# DUF5348 Domain and an Antibody Fv: A Case Study in Molecular Recognition

The target is a DUF5348 domain-containing protein from Nocardiopsis.

Target sequence (its residues are written without a prefix): MTGTLITKKSDIPASGRLGVWQGGEFSWYPHDAHEGYYYCQILGDGGDVVWRTTFDGRFLRELIMWKVERGLFRRRCEPLHTTQQVTRDR

Starting antibody Fv (heavy chain H:, light chain L:, each numbered sequentially from its first residue): VH: QVQLVQSGAEVKKPGASVKVSCKASGYTFTGYYISWVRQAPGQGLEWMGVIFDDGITNYAQKLQGRVTMTTDTSTSTAYMELRSLRSDDTAVYYCARGYHWPLDVWGQGTTVTVSS VL: DIQMTQSPSSLSASVGDRVTITCRASEDVAFLLSWYQQKPGKAPKLLIYAAKYLQTGVPSRFSGSGSGTDFTLTISSLQPEDFATYYCQQLLTPPTFGQGTKLEIK

Predicted complex (target, then binder):
């Protein structure tokens, strides 16, 4: 079984993709140089950055739960695509 | 003390370019992103774009093709270059850092005047 | 793009008054909203982040509420130094600002 079922903040993995927002897929991964911080992004079909920010883990988990609890994101969090990792590095 | 200090005022002619610097001090530059926001005389705030510490950028659609944002991590300095200037680019240009919430510390602003 | 509409565009009030400024997003922005104060000739200053949290050093008479599309900034007892222009900003992309609310001495 791939992916992680999100029922509470502690279920949220260090990286993943979850749901559609602003016409793209929401994803996050650890910041390269700052422990406890995450790049958070919405990527379009071609890998274009629709939205990007940084959050500490507290606010990232609050946002994810806010969306999941309202049925705006699915509950199953999937691992990052290889394409998303390549786009992150660019 | 966390601080962003911007370069001085500029007067430019239409068609020219301007490059504004934004030097950060008092914090670890990596881990934060820099946004650029401008304000025309008597007008509200307009977001121009953002640059992250890994070099990824996202620009306002109306400025796409005319703006370039860069950083130099060795000097903790961000730069914004706006090309092909027009009279309606006359504004105060701000840099501001973001963390988990954008724009908690702002530079003092740089006035750019574009006149024929 | 997400449109941010502030109400009112301008407001006259007296020291000691309770002031409420609203901000409406054209689509869901969750709690990704900030409030800024700007005085003439100065850079904006962050007041409220994540819709409701007070930035360090901001007086407790400022508070924020709301989520989704409707947001409110409240000043519980207006002080002389609070006369300024106030902006909301949603943090999705493009992270658009409201048009501003100018708060003036009555």

Binding was never measured here; the structures and the outcomes alike were computed by a structure prediction model.

## 1. Light chain position 91

The first design carried one substitution, L:leucine 91 to serine, in CDR-L3. In the template, the backbone of L:Leu91 hydrogen-bonded to target Trp51. The design was expected to be a weaker binder, so the template stayed as it was. The model settled on no reliable placement for the serine. The contacts do not explain the loss, since a serine also has a backbone that could make this bond.

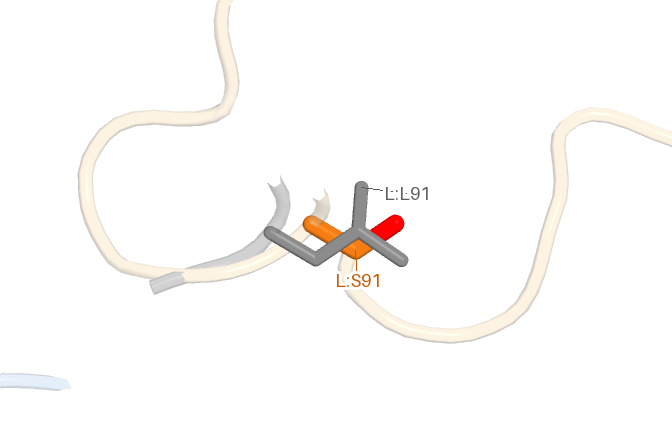
L:Leu91 to serine, with the old side chain in gray and the new one in orange; target residues would be blue, but none is close enough to be drawn. Only one of the repeated predictions is pictured each time, with dashes for its possible hydrogen bonds; a bond that most other predictions lack is treated as absent in the text.

## 2. Heavy chain position 33

Next came H:tyrosine 33 to glutamate, in CDR-H1. The tyrosine made only slight contact with target Thr53 and Thr54. This substitution was predicted to be harmful, and the template was kept. No dependable pose emerged for the glutamate. A likely reason is that a negative charge replaced a mostly nonpolar ring beside two uncharged threonines.

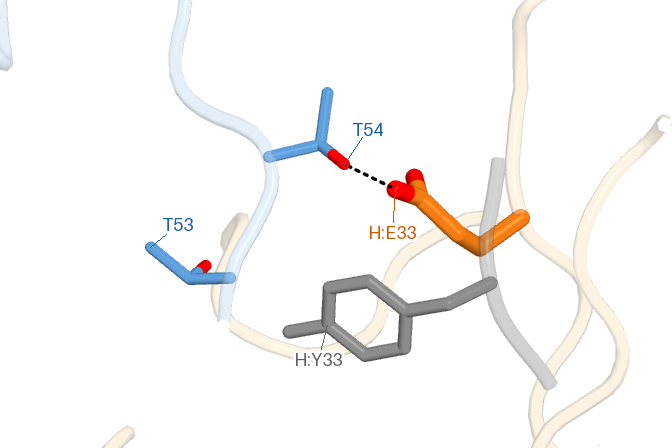
H:Tyr33 to glutamate, near target Thr53 and Thr54.

## 3. Heavy chain 100 with light chain 32, 49 and 93

Four substitutions were combined: H:histidine 100 to tyrosine (CDR-H3), L:leucine 32 to glycine (CDR-L1), L:tyrosine 49 to phenylalanine (framework) and L:threonine 93 to serine (CDR-L3). H:His100 lay against target Phe55 and Phe59, and L:Tyr49 also met Phe59. L:Leu32 filled a greasy pocket formed by Trp21, Trp51, Phe55 and Leu63. L:Thr93 touched Val50 and Trp51, hydrogen-bonded through its side chain to the backbone of Val50, and through its own backbone to Gln22.

The modelled interface deteriorated badly, and the template was retained. None of the new residues could be placed with confidence. Glycine has no side chain to fill the pocket, which may have contributed, but the four effects cannot be separated.

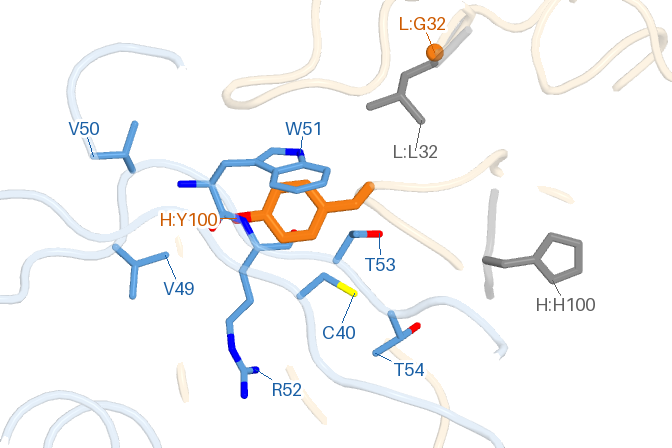
H:His100 to tyrosine and L:Leu32 to glycine, laid onto the earlier design's pose, with target Val49 to Thr54 and Cys40.

## 4. Heavy chain 53 and 54 with light chain 92

This design joined H:aspartate 53 to phenylalanine and H:aspartate 54 to threonine, both in CDR-H2, with L:leucine 92 to tyrosine in CDR-L3. H:Asp53 hydrogen-bonded to target Tyr39, H:Asp54 formed a salt bridge with Arg52, and L:Leu92 rested on Trp21, Gln22 and Trp51.

It was expected to be a much weaker binder, and the template did not change. The new contacts could not be read with any certainty. Losing the negative charge opposite Arg52 is a plausible cause, though the design does not isolate it.

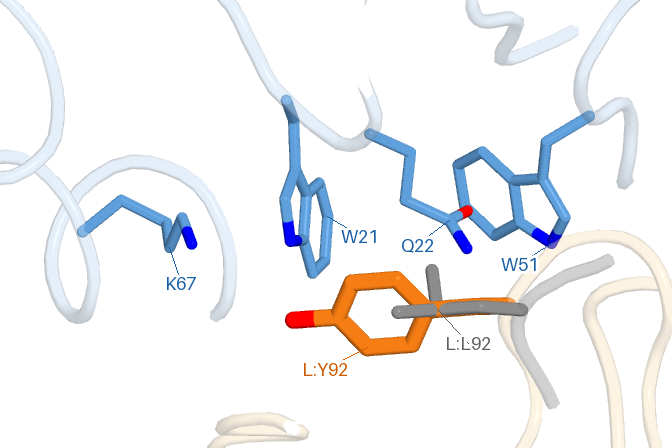
L:Leu92 to tyrosine, laid onto the earlier design's pose, with target Trp21, Gln22, Trp51 and Lys67.

## 5. Heavy chain 52, 100 and 101

Three heavy chain substitutions came together: H:phenylalanine 52 to tyrosine in CDR-H2, and H:histidine 100 to glutamine and H:tryptophan 101 to phenylalanine in CDR-H3. H:Phe52 covered target Arg52 and Thr53, while H:His100 and H:Trp101 both pressed against Phe55 and Phe59.

The modelled interface improved, and all three substitutions entered the template. H:Gln100 kept both phenylalanines and added side-chain hydrogen bonds to Asp56 and its backbone, plus a backbone hydrogen bond to Thr53. H:Phe101 kept its predecessor's contacts, whereas H:Tyr52 only grazed Arg52. H:Tyr99 lost its hydrogen bonds to Tyr37 and Thr54. The polar glutamine probably suited Asp56, but the gain belongs to the trio.

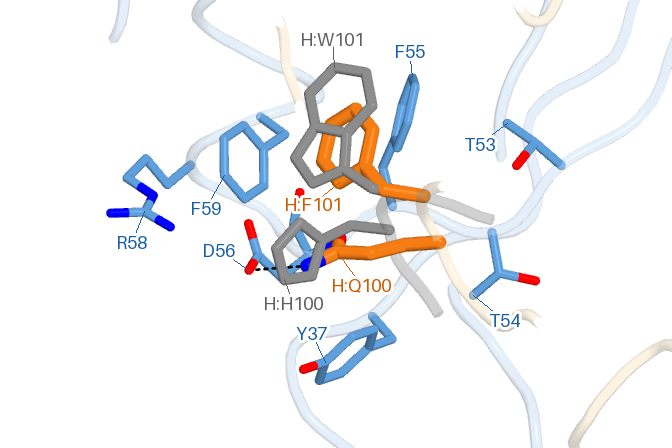
H:His100 to glutamine and H:Trp101 to phenylalanine, with target Phe55, Asp56 and Phe59 among the neighbors.

## 6. Heavy chain 54 and 99 with light chain 32

The substitutions were H:aspartate 54 to serine (CDR-H2), H:tyrosine 99 to proline (CDR-H3) and L:leucine 32 to isoleucine (CDR-L1). H:Asp54 held its salt bridge with target Arg52. H:Tyr99 hydrogen-bonded to His34 and lay against His34, Tyr37 and Thr54, while L:Leu32 met Trp21, Trp51 and Phe55.

This design was predicted to be very harmful to binding, and the template stood. H:Ser54 made only faint contact with Thr87, Arg88 and Asp89, and H:Pro99 little more with Tyr37 and Thr54. L:Ile32 stayed well buried against Trp21, Phe55 and Leu63. The missing charge and the missing aromatic ring are both likely contributors.

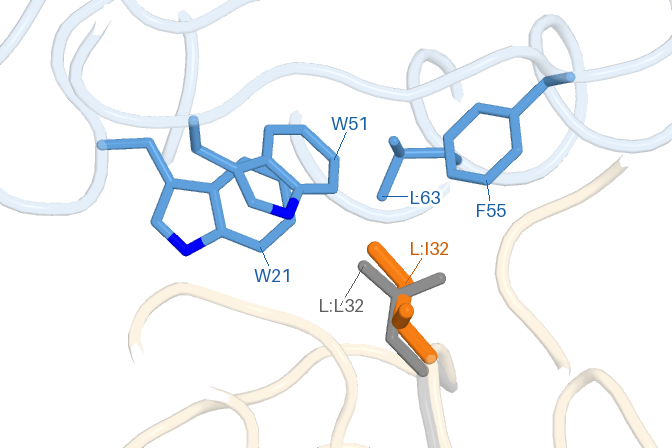
L:Leu32 to isoleucine, with target Trp21, Trp51, Phe55 and Leu63.

## 7. Heavy chain 53 and 101 with light chain 28

Here H:aspartate 53 became lysine (CDR-H2), along with H:phenylalanine 101 to histidine (CDR-H3) and L:aspartate 28 to asparagine (CDR-L1). H:Asp53 had no steady partner in this template. H:Phe101 sat on target Phe55 and Phe59, and L:Asp28 touched Trp66 and formed a salt bridge with Lys67.

A much weaker binder was expected, so nothing was carried forward. H:Lys53 did gain a salt bridge with Asp89, but H:His101 kept only Phe59, and L:Asn28 kept Trp66 without the salt bridge. Asparagine is uncharged, which probably explains that lost link to Lys67; the new salt bridge evidently did not compensate for the combined losses.

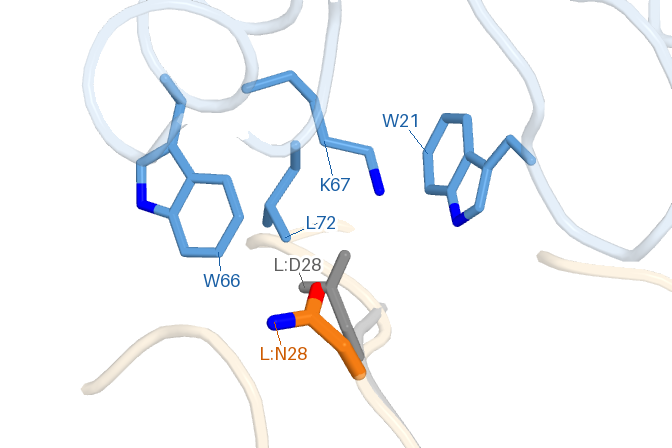
L:Asp28 to asparagine, with target Trp21, Trp66, Lys67 and Leu72.

## 8. Heavy chain 52, 100 and 104

Two histidines were introduced, H:tyrosine 52 to histidine (CDR-H2) and H:glutamine 100 to histidine (CDR-H3), together with H:aspartate 104 to glutamate (CDR-H3). H:Tyr52 grazed target Arg52, H:Gln100 held Thr53, Phe55, Asp56 and Phe59, and H:Asp104 had no steady target contact.

The design was expected to bind more weakly, and the template was unchanged. H:His52 actually gained contacts, touching Arg52 and Thr53 and hydrogen-bonding to the backbone of Arg52. H:His100 kept a hydrogen bond to Asp56 but lost those to the backbone of Asp56 and to Thr53. That thinner polar network may have outweighed the gain at position 52.

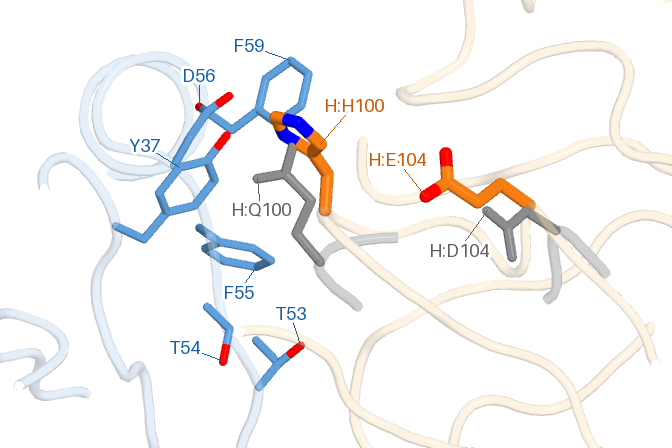
H:Gln100 to histidine and H:Asp104 to glutamate, with target Thr53, Phe55, Asp56 and Phe59 nearby.

## 9. Light chain position 53

A single substitution followed, L:tyrosine 53 to threonine, in CDR-L2. The tyrosine rested against target Phe59. The change was predicted to be harmful, and the tyrosine stayed in the template. Threonine found no steady target contact. Its small side chain probably cannot replace an aromatic ring beside Phe59.

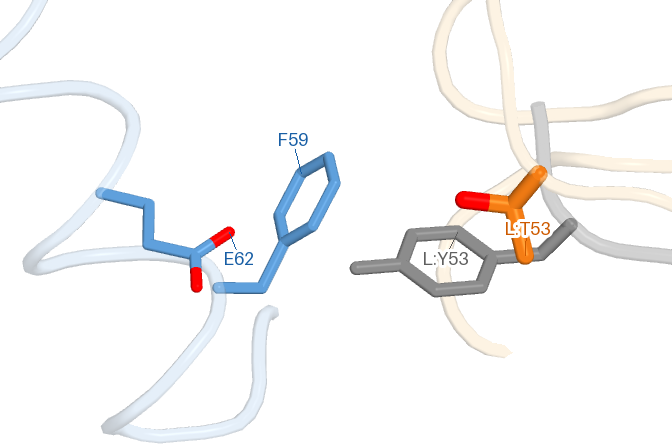
L:Tyr53 to threonine, with target Phe59 and Glu62.

## 10. Heavy chain 52, 56 and 100 with light chain 55

This design paired H:tyrosine 52 to histidine and H:isoleucine 56 to phenylalanine, both in CDR-H2, with H:glutamine 100 to histidine (CDR-H3) and L:glutamine 55 to glycine (CDR-L2). H:Tyr52 and H:Ile56 made only light contact around target Arg52, H:Gln100 anchored Thr53 and Asp56, and L:Gln55 had no steady contact.

The modelled interface deteriorated, and the template was kept. H:Phe56 gained Val49 and Arg52, and H:His52 again engaged Arg52 and Thr53. H:His100, however, lost every contact with Asp56, keeping Phe55, adding Tyr37 and forming a backbone-to-backbone hydrogen bond with Thr54. Losing the polar partner for Asp56 is a reasonable, unisolated explanation.

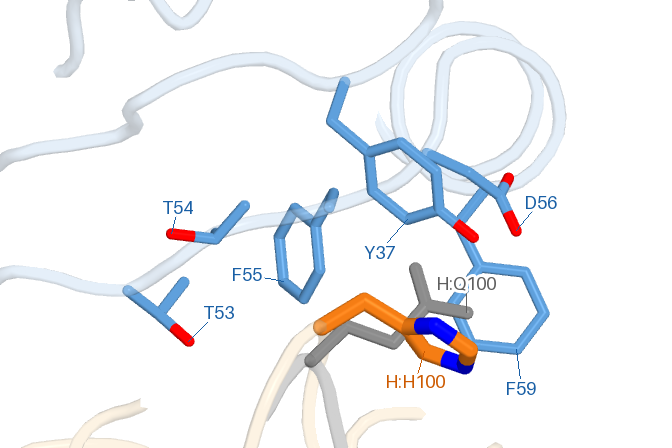
H:Gln100 to histidine, with target Tyr37, Thr54, Phe55 and Asp56 among the neighbors.

## 11. Heavy chain position 103

One substitution was made, H:leucine 103 to phenylalanine, in CDR-H3. The leucine had no steady contact with the target. The design was expected to be a stronger binder, and H:Phe103 joined the template. The phenylalanine did not reach the target either, but H:Gln100 now also lay against Tyr37 and Asp56. The larger ring may support the loop from within, an inference the target contacts cannot confirm.

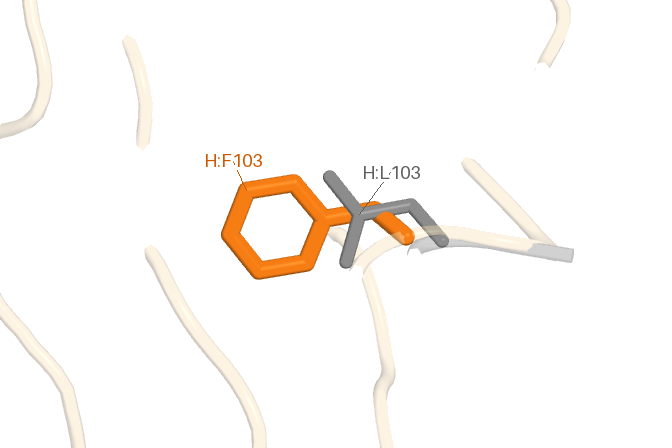
H:Leu103 to phenylalanine, with no target residue close enough to be drawn.

## 12. Heavy chain 52, 53 and 99 with light chain 28

Four substitutions were combined: H:tyrosine 52 to lysine and H:aspartate 53 to glutamate (CDR-H2), H:tyrosine 99 to methionine (CDR-H3) and L:aspartate 28 to histidine (CDR-L1). In this template H:Tyr52 touched target Arg52 and hydrogen-bonded to its backbone, and H:Asp53 formed a salt bridge with Arg88. H:Tyr99 engaged His34, Tyr37 and Thr54. L:Asp28 met Trp66, paired with Lys67 and made a backbone hydrogen bond to Trp21.

The design was predicted to be a far weaker binder, and the template remained. None of the four new residues had a trustworthy pose. Lysine near Arg52 probably brought repulsion between like charges, but its share of the loss is unknown.

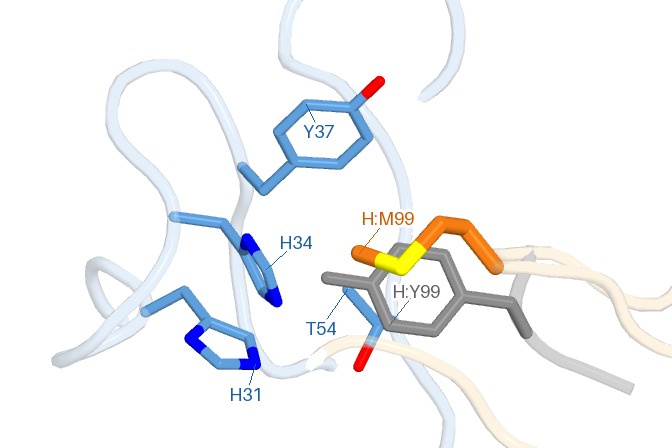
H:Tyr99 to methionine, with target His31, His34, Tyr37 and Thr54.

## 13. Heavy chain 52 and 58 with light chain 91 and 92

The substitutions were H:tyrosine 52 to tryptophan and H:asparagine 58 to glutamine in CDR-H2, with L:leucine 91 to serine and L:leucine 92 to methionine in CDR-L3. H:Tyr52 engaged target Arg52, and H:Asn58 brushed Val49 and Val50. The backbone of L:Leu91 bonded to Trp51, and L:Leu92 covered Trp21, Gln22 and Trp51.

The modelled interface improved, and all four became part of the template. H:Trp52 stayed on Arg52, and H:Gln58 hydrogen-bonded to the backbone of Val50. L:Ser91 preserved the backbone bond to Trp51, while L:Met92 moved to Leu63 and Lys67. Several light chain contacts with Trp21 disappeared, but L:Asp28 gained a hydrogen bond to Trp66 and contact with Leu72. Glutamine's longer polar side chain may explain the new bond to Val50; the overall gain cannot be divided among the four.

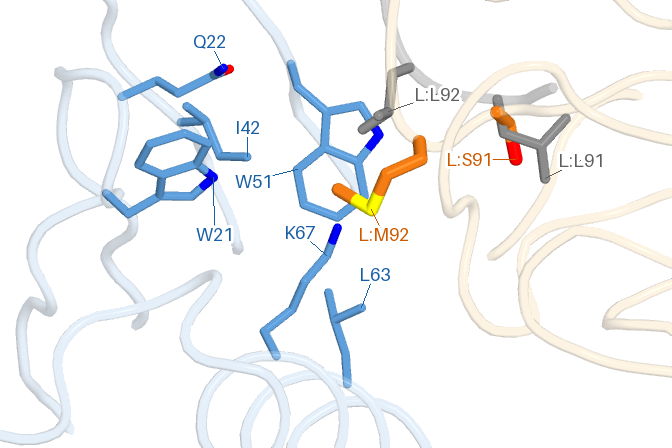
L:Leu92 to methionine and L:Leu91 to serine, with target Trp21, Trp51, Leu63 and Lys67 among the neighbors.

## 14. Heavy chain 99 and 101 with light chain 31

This design contained H:tyrosine 99 to arginine and H:phenylalanine 101 to leucine (CDR-H3), plus L:phenylalanine 31 to asparagine (CDR-L1). H:Tyr99 hydrogen-bonded to target His31 and His34, touched Tyr37 and Thr54, and made a backbone bond to Thr53. H:Phe101 lay on Phe55 and Phe59, and L:Phe31 on Phe59, Glu62 and Leu63.

It was expected to bind far more weakly, and the template was left alone. The new side chains had no reliable placement. All three changes removed an aromatic ring from a largely aromatic surface, which is the likeliest common cause.

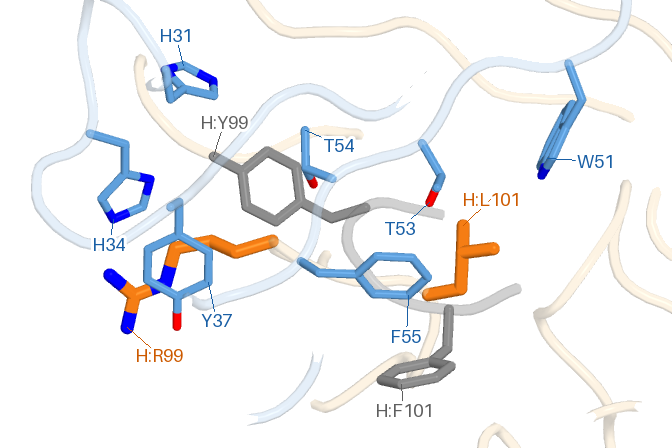
H:Tyr99 to arginine and H:Phe101 to leucine, with target His31, His34, Tyr37 and Phe55 among the neighbors.

## 15. Light chain 28, 49 and 92

Three light chain substitutions were tried: L:aspartate 28 to phenylalanine (CDR-L1), L:tyrosine 49 to lysine (framework) and L:methionine 92 to isoleucine (CDR-L3). L:Asp28 contacted target Trp66 and Leu72, hydrogen-bonded to Trp66 and paired with Lys67. L:Tyr49 only skimmed Phe59, and L:Met92 covered Leu63 and Lys67.

The combination was predicted to be severely harmful, and the template did not move. No contacts could be assigned with confidence. Phenylalanine cannot supply the negative charge that paired with Lys67, a probable but unisolated part of the loss.

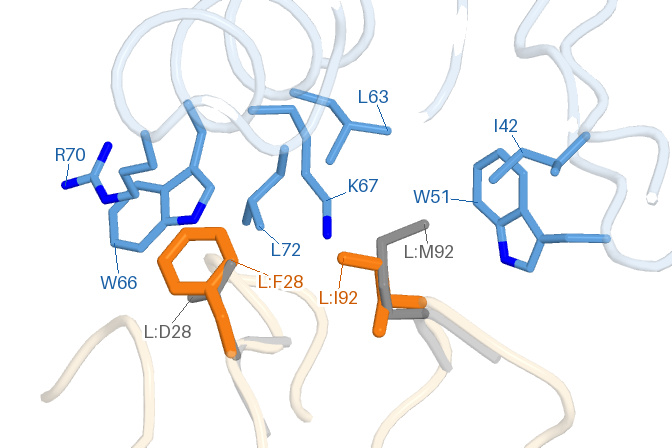
L:Asp28 to phenylalanine and L:Met92 to isoleucine, laid onto the earlier design's pose, with target Leu63, Trp66, Lys67 and Leu72 nearby.

## 16. Heavy chain 52, 58, 100 and 101

Four heavy chain substitutions were combined: H:tryptophan 52 to phenylalanine and H:glutamine 58 to asparagine (CDR-H2), H:glutamine 100 to histidine and H:phenylalanine 101 to tryptophan (CDR-H3). H:Trp52 covered target Arg52, H:Gln58 bonded to the backbone of Val50, H:Gln100 held Thr53 and Asp56, and H:Phe101 lay on Phe55 and Phe59.

A much weaker binder was expected, and the template was retained. H:Phe52 touched more residues than before, H:Asn58 kept its bond to Val50, and H:Trp101 kept both phenylalanines. H:His100 retained only Tyr37 and Phe55, and H:Asp54 lost a salt bridge with Arg88. The lost polar and charged links are the likeliest reason.

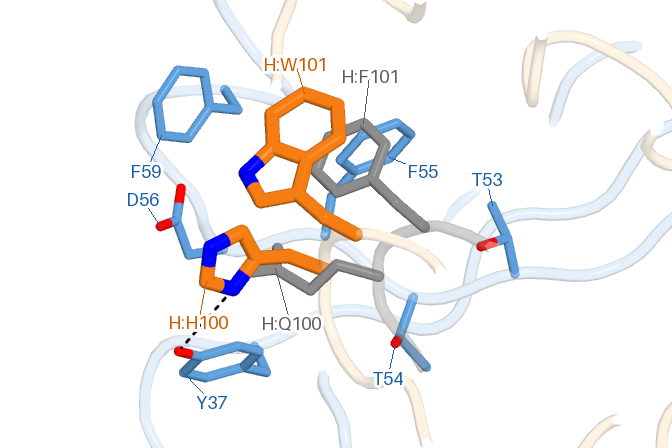
H:Gln100 to histidine and H:Phe101 to tryptophan, with target Tyr37, Phe55, Asp56 and Phe59 among the neighbors.

## 17. Light chain position 28

The last design changed only L:aspartate 28 to valine, in CDR-L1. The aspartate touched target Trp66 and Leu72, hydrogen-bonded to Trp66 and formed a salt bridge with Lys67. The substitution was predicted to be harmful, and the aspartate stayed. Valine kept Trp66 and Leu72 but lost both polar links. An uncharged side chain cannot pair with Lys67, which probably accounts for much of the loss, although H:Asp54 and H:Tyr99 also lost contacts elsewhere.

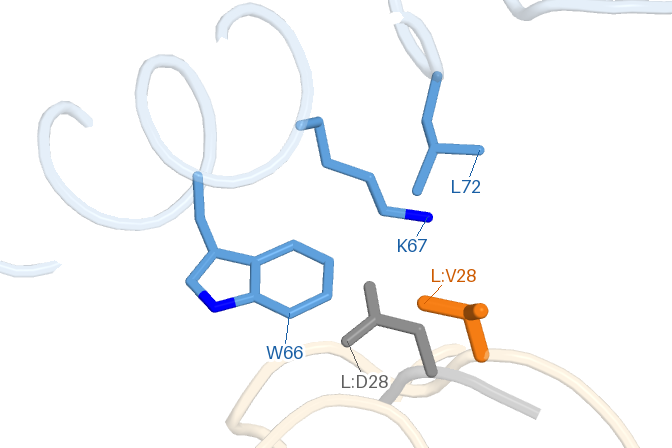
L:Asp28 to valine, with target Trp66, Lys67 and Leu72.

## The best design

The template from the thirteenth design was the overall best, and is expected to be a much stronger binder than the starting antibody. It differs by H:Trp52, H:Gln58, H:Gln100, H:Phe101, H:Phe103, L:Ser91 and L:Met92.

Final antibody Fv: VH: QVQLVQSGAEVKKPGASVKVSCKASGYTFTGYYISWVRQAPGQGLEWMGVIWDDGITQYAQKLQGRVTMTTDTSTSTAYMELRSLRSDDTAVYYCARGYQFPFDVWGQGTTVTVSS VL: DIQMTQSPSSLSASVGDRVTITCRASEDVAFLLSWYQQKPGKAPKLLIYAAKYLQTGVPSRFSGSGSGTDFTLTISSLQPEDFATYYCQQSMTPPTFGQGTKLEIK

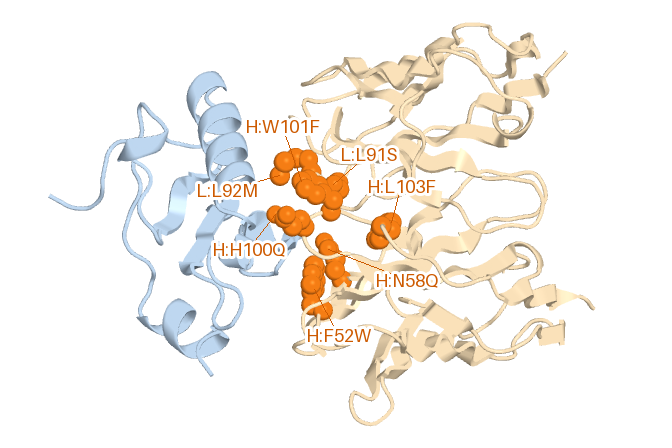
The whole final complex, with the target in pale blue, the binder in pale orange and the side chains that differ from the start as orange spheres.

## What this target wants from a binder

The predictions favor a binder that matches three kinds of surface. The first is charged. Target Lys67 favors an aspartate at L:28; valine alone was harmful there, and asparagine, histidine and phenylalanine appeared only in losing combinations. Arg52 and Arg88 favor an aspartate at H:54, where serine and threonine also failed, though always in company. A lysine at H:52, facing Arg52, is best avoided.

The second is aromatic and greasy. Around Phe55, Phe59 and Leu63, the predictions favor phenylalanine at H:101 and L:31, leucine at L:32 and tyrosine at L:53. Only the last was tested alone. Tyrosine at H:99 serves His31, His34 and Tyr37, and proline, methionine and arginine all appeared there in much weaker designs.

The third is polar. Glutamine at H:100 reaches Asp56 and Thr53, and every return to histidine came in a losing combination. Glutamine at H:58 suits the backbone of Val50, but asparagine could make the same bond.

Some lessons depend on context. Serine at L:91 was harmful alone yet part of a later improvement, and tryptophan at H:52 and methionine at L:92 succeeded only within that same group. Finally, a residue need not touch the target to matter: phenylalanine at H:103 was predicted to be helpful by itself, while glutamate at H:33, on the edge of the interface, was harmful.